# Tuning a nanobody against a PqqD family chaperone

The target is a PqqD family peptide modification chaperone from Nocardioides yefusunii: MSNAADAPLPAAPAAGSGALSHSPDVAHTSVDPSGRHALVDLSSPSTPPRILAGPAAVIWECVDGSRDRAAVVAAVADEVGLSPDEVRDDVEGFVGELLGLGLLREGPA

The starting binder is a 123-residue nanobody: QVQLVESGGGLVQAGGSLRLSCAASGRIRGIIRMGWFRQAPGKERESVAAISWRRGGTHYADSVKGRFTISRDNSKNTVYLQMNSLKPEDTAVYYCAAEKWQGRGVNDYNIYWGQGTQVTVSS

The two are predicted to dock like this:
């Protein structure tokens, strides 16, 4: 029976403060004319490629190195003709997932 | 709920040109991308070209790069495929397709298909 140590948690990083970019450790390519992207993490080459299609592919394309989270939400909404409110939760959730996987980076504000 | 109507197919000699059109109507809000696929007899349907709905970014199959151009007329909700330097291997039924996001998750999207238009390239 293990004891949970009462260690201080590190401060949560500030959310949505800096520009988002594709990780330099990720090779990616458009895999066909339908706009899908295959992502290969070069730091973990035994991991199978991840396929981004549909809205996920649009989100990946809208991360261009100059946009923070809110700007990515706005760019995605504009691209697909929906409102930012309609896409915000999905875009922020997916961006968070990609950040957690190390496929995106978020810079300082 | 999205209707796609293709036109512009036909018979053409090798080296010739055709321009396909695809008009989108109905509930077109949320379309991400439109494009063209083709299917030759006995073969699987394959992607030919695609264009992002609003910003116009384009993608092409390697077999058509430099010969085919996809474009969009925003005022008519219509995409075009200009096909130049046609070869007998381009003979197929060409289908317009549209991807539409429902806004309920990044995996919740549908693909709508037109009925297809025949392109025949004679040698």
């Amino acid at each position: 029976m293990s004891n949970a140590a009462d260690a201080p948690l590190p401060a949560a990083p500030a959310a949505g403060s800096g520009a988002l970019s594709h990780s330099p450790d990720v090779a990616h390519t458009s895999v066909d004319p339908s706009g899908r992207h295959a992502l290969v993490d070069l730091s973990s080459p035994s991991t199978p490629p991840r396929i981004l299609a549909g809205p996920a592919a649009v989100i990946w394309e809208c991360v261009d190195g100059s946009r923070d989270r809110a700007a990515v939400v706005a760019a995605v909404a504009d691209e697909v003709g929906l409102s930012p409110d309609e896409v915000r939760d999905d875009v922020e959730g997916f961006v968070g997932e990609l950040l957690g996987l190390g496929l995106l980076r978020e810079g300082p504000a | 709920q999205v209707q796609l109507v293709e036109s512009g197919g036909g018979l053409v000699q090798a080296g010739g040109s055709l321009r396909l059109s695809c008009a989108a109507s109905g509930r077109i809000r949320g379309i991400i991308r439109m494009g063209w696929f083709r299917q030759a007899p006995g073969k699987e349907r394959e992607s030919v070209a695609a264009i992002s709905w609003r910003r116009g970014g384009t993608h092409y199959a390697d077999s058509v790069k430099g010969r085919f151009t996809i474009s969009r007329d925003n005022s008519k909700n219509t995409v075009y495929l200009q096909m130049n330097s046609l070869k007998p291997e381009d003979t197929a039924v060409y289908y317009c397709a549209a991807e539409k996001w429902q806004g309920r998750g990044v995996n919740d999207y549908n693909i709508y298909w037109g009925q297809g238009t025949q392109v025949t390239v004679s040698s």

The target site includes a helical surface lined by Pro55, Val58, Val80, Val87 and Phe94, the acidic residues Glu79, Glu86 and Asp90, and a loop around Pro33. The binder meets it with all three CDR loops, and its Trp101 lies among the hydrophobic side chains. Numbering is sequential along each chain and follows no antibody scheme.

All structures and binding changes here are computed, not measured in the lab. Each candidate adds mutations to the incumbent, the best binder so far, and is compared with it.

## 1. p.Arg29Phe/p.Gly103Val

In CDR1, Arg29 rests on target Leu82 and forms a salt bridge with target Glu86. In CDR3, Gly103 only grazes target Asp90. What this pair does, in the prediction, is sharply reduce binding. No reliable pose emerges. Phenylalanine cannot keep the salt bridge, but either mutation could be responsible.

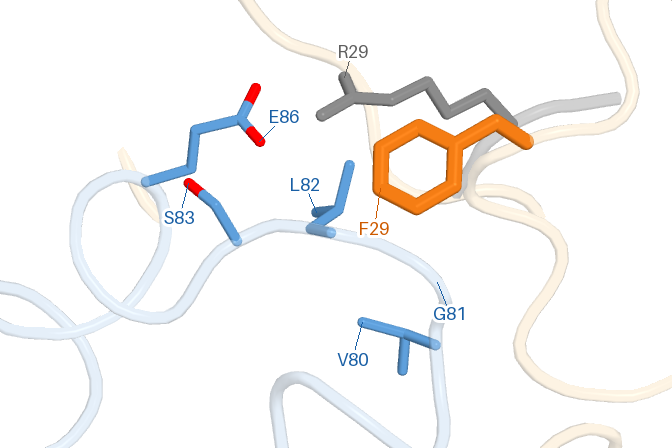
The p.Arg29Phe variant is overlaid on the earlier pose near target Leu82 and Glu86, with the old side chain gray, the new one orange and target residues blue. The close-ups each come from a single predicted structure, whose polar contacts are dashed; the description keeps to bonds found in a majority of the models.

## 2. p.Arg29Leu/p.Gly30Phe

Arg29 changes along with Gly30, which makes a backbone-to-backbone hydrogen bond with target Val80. Were the binder to take on both, the expected result would be a large loss of binding. The binder again cannot be placed with confidence. The charge is gone, and a bulky residue may also disturb a backbone shape that glycine allows.

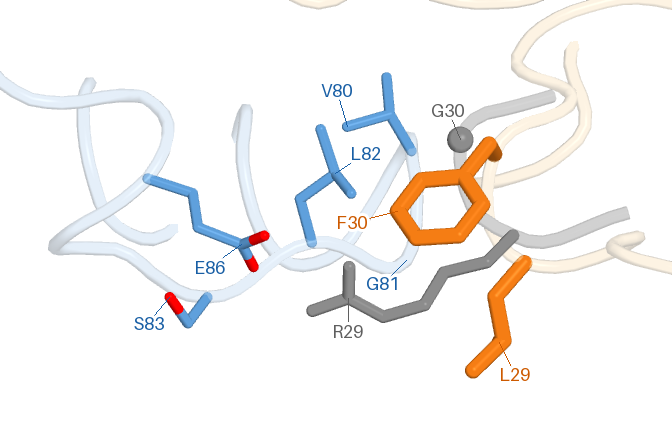
The p.Arg29Leu/p.Gly30Phe variant is overlaid on the earlier pose beside target Val80, Leu82 and Glu86.

## 3. p.Gly30Asn/p.Gly103Leu

The binder glycines beside target Val80 and Asp90 both gain side chains. The predicted effect on binding is strongly detrimental, and the pose is uncertain. Arg29 is intact here, so suspicion falls on Gly30, replaced in two large losses, though never alone.

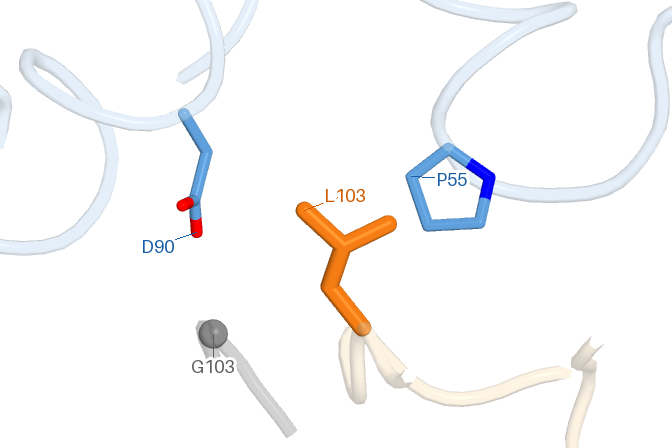
The p.Gly103Leu mutation is overlaid on the earlier pose near target Pro55 and Asp90.

## 4. p.Ile32Tyr/p.Arg55Ser

Ile32 in CDR1 sits against target Gly54, Pro55, Val58 and Val80. Arg55 in CDR2 holds target Glu79 through packing, a salt bridge and a backbone hydrogen bond. Once these mutations are made, the binder is predicted to grip more tightly, and it becomes the incumbent.

Tyr32 covers the same patch, perhaps more fully. Ser55 keeps the backbone bond and replaces the salt bridge with a side-chain hydrogen bond. Their shares of the gain cannot be separated.

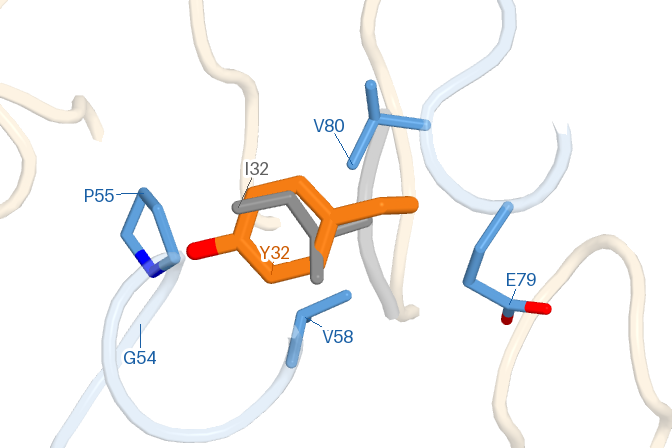
The p.Ile32Tyr mutation is shown with target Gly54, Pro55, Val58 and Val80.

## 5. p.Arg29Asn/p.Ile31Phe/p.Arg54Lys/p.Ser55Arg

Arg29 pairs with target Glu86, and Ile31 brushes target Val80. Arg54 pairs with target Asp78, and both it and Ser55 touch target Glu79. What these mutations do is reduce predicted binding. The restored Arg55 bridges to target Glu61 and Glu79, but Asn29 and Lys54 lose their predecessors' salt bridges, and Phe31 makes only light contact. The losses may outweigh the gains.

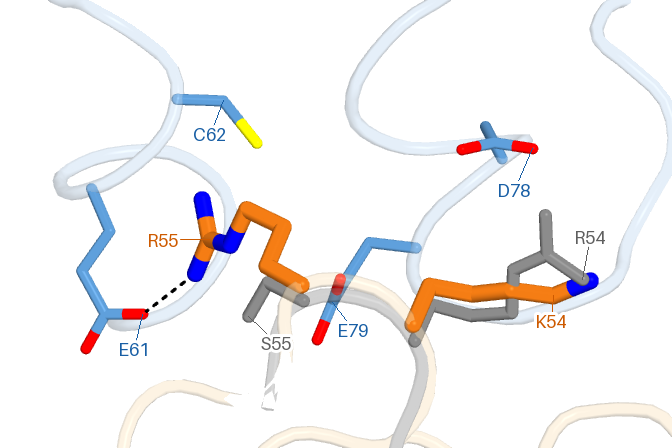
The p.Arg54Lys/p.Ser55Arg mutations are shown with target Glu61, Asp78 and Glu79.

## 6. p.Ile31Val/p.His59Val/p.Glu99Leu/p.Arg104Tyr

His59 in CDR2 leans on target Pro33. Ile31 skims target Val80, Glu99 skims target Ser34 and Gly54, and Arg104 skims target Asp90. Were the binder to take on all four, the result would be a modelled loss of binding. Val59 still leans on the proline and the others remain peripheral, so the contacts offer no clear explanation.

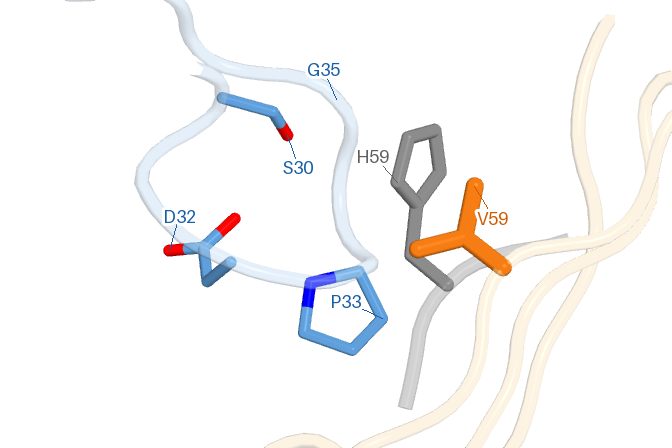
The p.His59Val mutation is shown with target Asp32, Pro33 and Gly35.

## 7. p.His59Phe/p.Tyr109Phe

His59 touches target Pro33, while Tyr109 in CDR3 lies across target Ala53, Gly54 and Pro55. The computed effect on binding is about neutral, so the incumbent stays. Phe59 also reaches target Gly35, and Phe109 keeps the tyrosine's contacts. This suggests that the ring at 109 matters more than its hydroxyl.

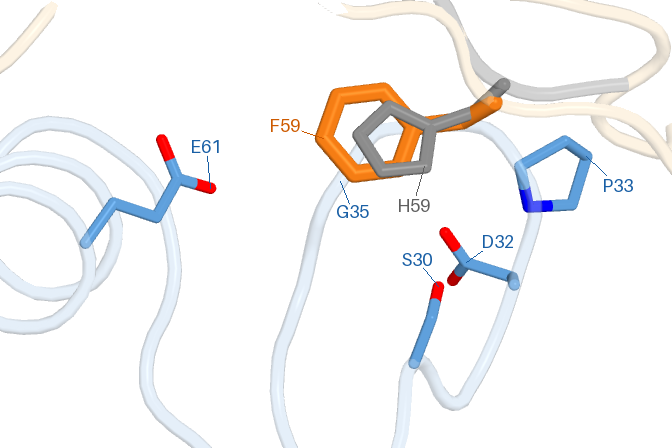
The p.His59Phe mutation is shown with target Asp32, Pro33 and Gly35.

## 8. p.Ala50Phe/p.Val106Ser

Ala50 in CDR2 is at the edge of target Pro33 and Ser34, and Val106 in CDR3 nestles against target Phe94. Once both change, the binder is expected to grip more loosely. Phe50 presses on the loop and binder Trp101 gains contacts, but Ser106 leaves the target phenylalanine. A small polar residue is plausibly a poor partner for that ring.

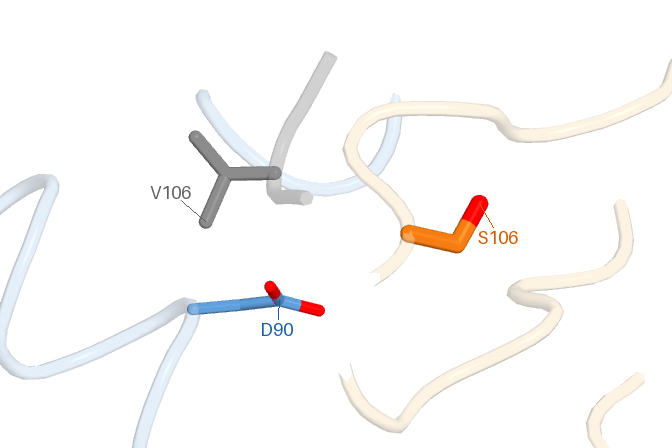
The p.Val106Ser mutation is shown near target Asp90, with the old binder overlaid on the new pose.

## 9. p.Gly30Asp/p.Tyr109Asn

Gly30 now lightly touches target Val80, Gly81 and Leu82, and Tyr109 covers target Ala53 to Pro55. What this pair does is greatly reduce predicted binding. Asn109 scarcely reaches the target, and Asp30 contacts target Leu82 while binder Arg29 loses it. Both removing the ring and adding negative charge near an acidic surface could contribute.

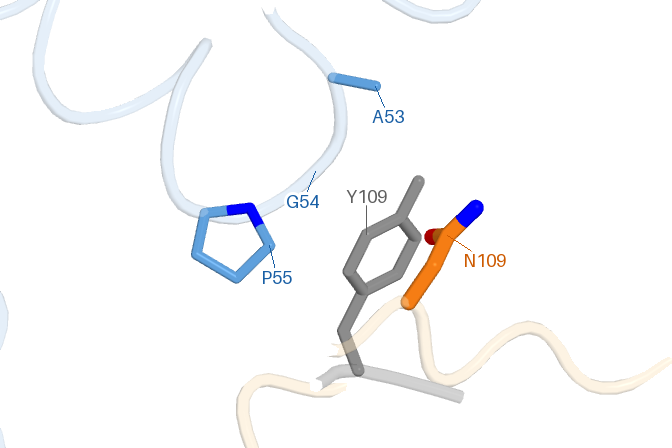
The p.Tyr109Asn mutation is shown with target Ala53, Gly54 and Pro55.

## 10. p.Gln102Val/p.Gly105Lys

In CDR3, Gln102 grazes target Leu82, and the backbone of Gly105 hydrogen-bonds to target Asp90. Were the binder to take on these mutations, a loss of binding would be expected. Val102 has no consistent partner. Lys105 loses the hydrogen bond without forming a salt bridge, so backbone placement may count for more here than an opposite charge.

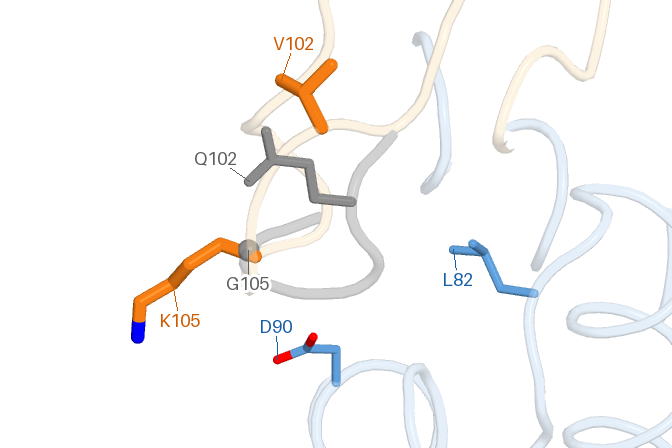
The p.Gln102Val/p.Gly105Lys mutations are shown with target Leu82 and Asp90.

## 11. p.Tyr32Asn/p.Ala50Leu

Tyr32 spans target Gly54, Pro55, Val58 and Val80, while Ala50 hardly meets target Pro33 and Ser34. The modelled effect on binding is severely detrimental. Leu50 packs against the loop, but Asn32 keeps only the valines. A short polar amide probably covers this greasy patch poorly.

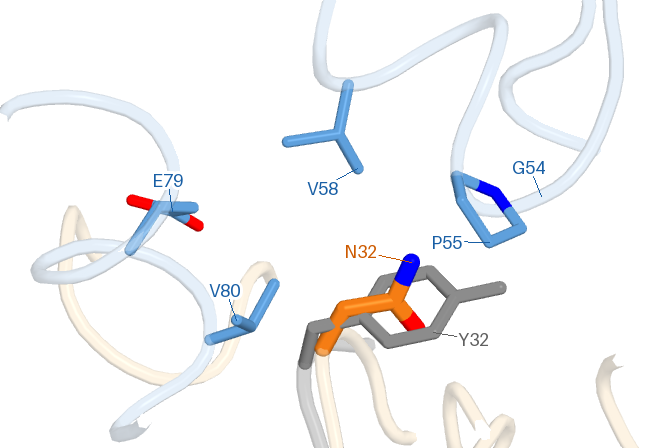
The p.Tyr32Asn mutation is shown with target Gly54, Pro55, Val58 and Val80.

## 12. p.Ile31Val/p.Glu99Asp

Ile31 brushes target Val80, and Glu99 in CDR3 brushes target Ser34 and Gly54. Once each is shortened by a carbon, the binder is predicted to grip more tightly, and it takes over as incumbent.

Both new residues stay peripheral. Elsewhere, binder Trp101 gains target Val58, while binder Ser55 loses its bonds to target Glu79. The pose seems to shift, but the contacts do not explain the gain.

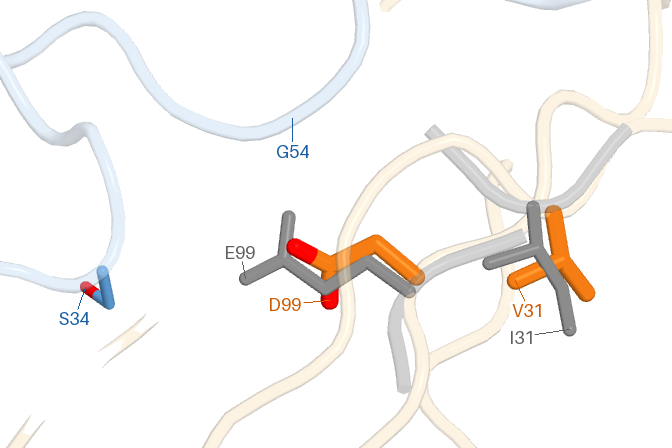
The p.Ile31Val/p.Glu99Asp mutations are shown with target Ser34 and Gly54.

## 13. p.Tyr32Gly/p.Arg33Pro/p.Gly105Ser/p.Tyr109Phe

Tyr32 now rests on target Val58 and Val80, and Arg33 in CDR1 engages target Ser34 and Glu61. Gly105 bonds to target Asp90, and Tyr109 covers target Ala53 to Pro55. What this set does, in the model, is drastically reduce binding, leaving no dependable pose. Phe109 was tolerated earlier, so the missing ring at 32, a rigid proline beside it and the change at 105 are likelier causes.

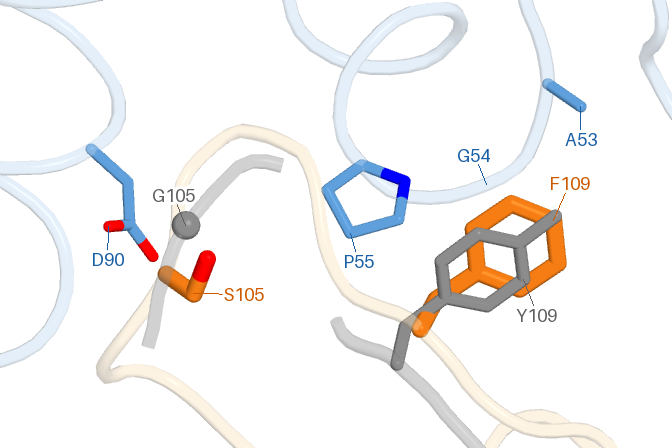
The p.Gly105Ser/p.Tyr109Phe mutations are overlaid on the earlier pose near target Ala53, Gly54, Pro55 and Asp90.

## 14. p.Tyr32Asp/p.Tyr109Lys

One binder tyrosine lies on target Val58 and Val80, the other on target Ala53 to Pro55. Were both replaced in this way, the result would be a steep predicted loss of binding. No trustworthy pose remains. Burying charges against nonpolar surfaces is costly, which may be the reason.

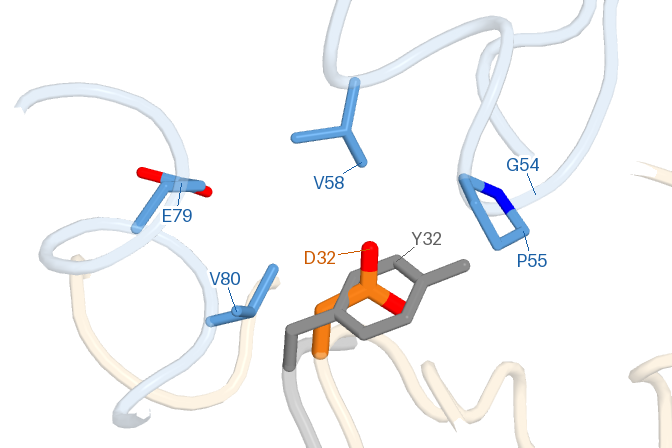
The p.Tyr32Asp mutation is shown with target Pro55, Val58 and Val80.

## 15. p.Ala50Thr/p.Gly105Leu

Ala50 just reaches target Pro33, and Gly105 makes its backbone bond to target Asp90. The computed effect on binding is detrimental. Thr50 hydrogen-bonds to the target proline's backbone, and Leu105 packs against target Pro55, Ile59 and Phe94. However, the Asp90 bond disappears, as it did with lysine, and binder Ser47 and Trp101 lose contacts. The new packing apparently does not compensate.

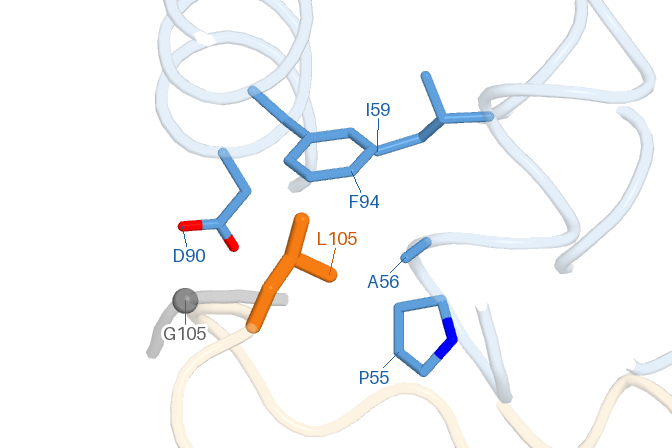
The p.Gly105Leu mutation is shown with target Pro55, Ile59, Asp90 and Phe94.

## 16. p.Tyr32Trp/p.Arg104Trp

Tyr32 contacts target Val58 and Val80, and Arg104 in CDR3 grazes target Asp90. Once both become tryptophan, the binder is expected to grip far more loosely. Trp32 adds target Gly54 and Pro55, and the Trp104 backbone bonds to target Asp90. Yet binder Trp101 loses target Val58, Ile59 and Leu82, suggesting that the extra bulk unseats it.

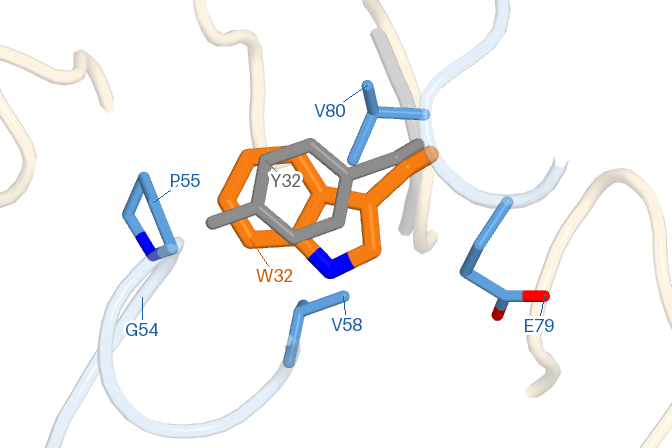
The p.Tyr32Trp mutation is shown with target Gly54, Pro55, Val58 and Val80.

## 17. p.Tyr32Asp/p.Gly103Ser

Tyr32 sits on target Val58 and Val80, and Gly103 lies at the fringe of target Asp90. What these mutations do is sharply reduce predicted binding, with no settled pose. Asp32 has now given this result with different partners, which points toward a carboxylate being ill suited to the valines.

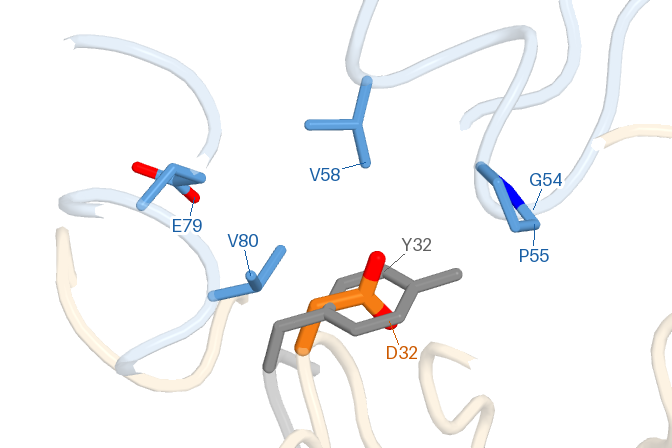
The p.Tyr32Asp mutation is shown with target Val58, Glu79 and Val80.

## 18. p.Arg54Gln/p.Ser55Ala

Arg54 forms a salt bridge and a hydrogen bond with target Asp78 and touches target Gly81. Ser55 only skims target Glu79. Were the binder to take on this pair, the predicted result would be little change in binding, so the incumbent stays. Gln54 rests on target Glu79 and Gly81, and Ala55 has no lasting contact. The salt bridge seems dispensable in this setting.

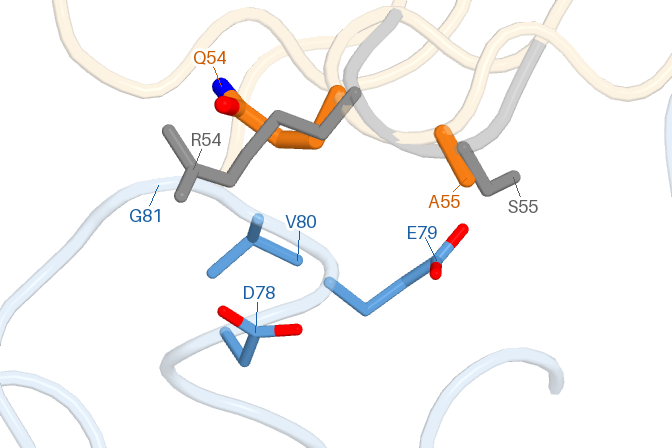
The p.Arg54Gln/p.Ser55Ala mutations are shown with target Asp78, Glu79 and Gly81.

## 19. p.Arg33Leu/p.Gly103Leu/p.Arg104Gly/p.Ile111Thr

Arg33 hydrogen-bonds to the backbone of target Ser34 and pairs with target Glu61. Gly103 and Arg104 brush target Asp90, and Ile111 in CDR3 has no regular partner. The predicted effect on binding is favorable, making this the incumbent.

Leu33 gives up the salt bridge to pack against target Gly35 and Arg36. Thr111 hydrogen-bonds to that arginine, and binder framework residue Phe37 leans on it. Removing a nearby positive charge may help it settle there. Leu103 reaches target Leu82, Glu86 and Val87, while Gly104 stays peripheral. No single mutation can take the credit, but Leu103 can evidently be accommodated, which adds to the suspicion on Asn30 in candidate 3.

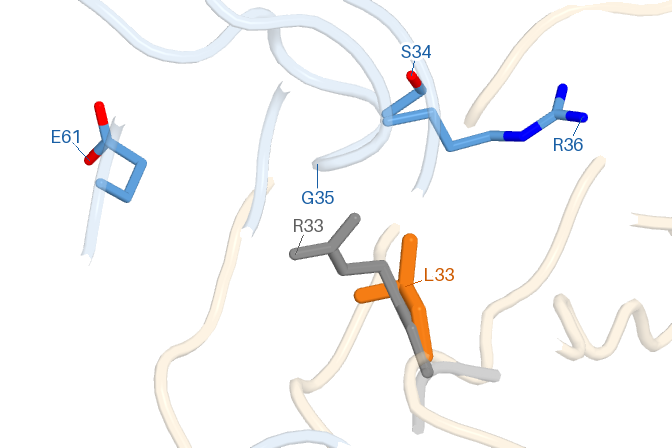
The p.Arg33Leu mutation is shown with target Ser34, Gly35, Arg36 and Glu61.

## The resulting binder

The best design overall carries forward the mutations of candidates 4, 12 and 19: QVQLVESGGGLVQAGGSLRLSCAASGRIRGVYLMGWFRQAPGKERESVAAISWRSGGTHYADSVKGRFTISRDNSKNTVYLQMNSLKPEDTAVYYCAADKWQLGGVNDYNTYWGQGTQVTVSS

It is predicted to bind far better than the starting nanobody, with a confidently modelled interface.

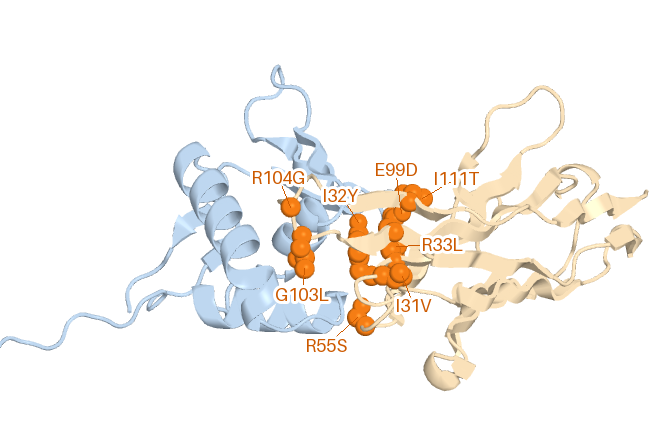
The whole final complex is shown with the target pale blue, the binder pale orange and side chains that differ from the start as orange spheres.

## What this target wants

The predictions favor hydrophobic coverage of the helical surface. Binder Trp101, never mutated, lies against target Pro55, Val76, Val80, Val87 and Asp90. Around it, they favor tyrosine at binder position 32 over target Val58 and Val80, leucine at 103 by target Leu82 and Val87, valine at 106 by target Phe94, and tyrosine or phenylalanine at 109 over target Ala53 to Pro55.

At the rim, they favor keeping binder Arg29 for target Glu86, Gly105 for its backbone bond to target Asp90, and Gly30. Target Arg36 ends up surrounded by binder Leu33, Phe37, Thr111 and Asp99, which now forms a salt bridge with it. Binder positions 54, 55 and 59 appear more forgiving.

The predictions argue against small or charged residues at binder positions 32 and 109, and against bulk that may displace Trp101. Enlarging binder Ala50 adds contacts but never accompanies a predicted gain. Because every candidate combines mutations, these preferences for individual positions remain inferences.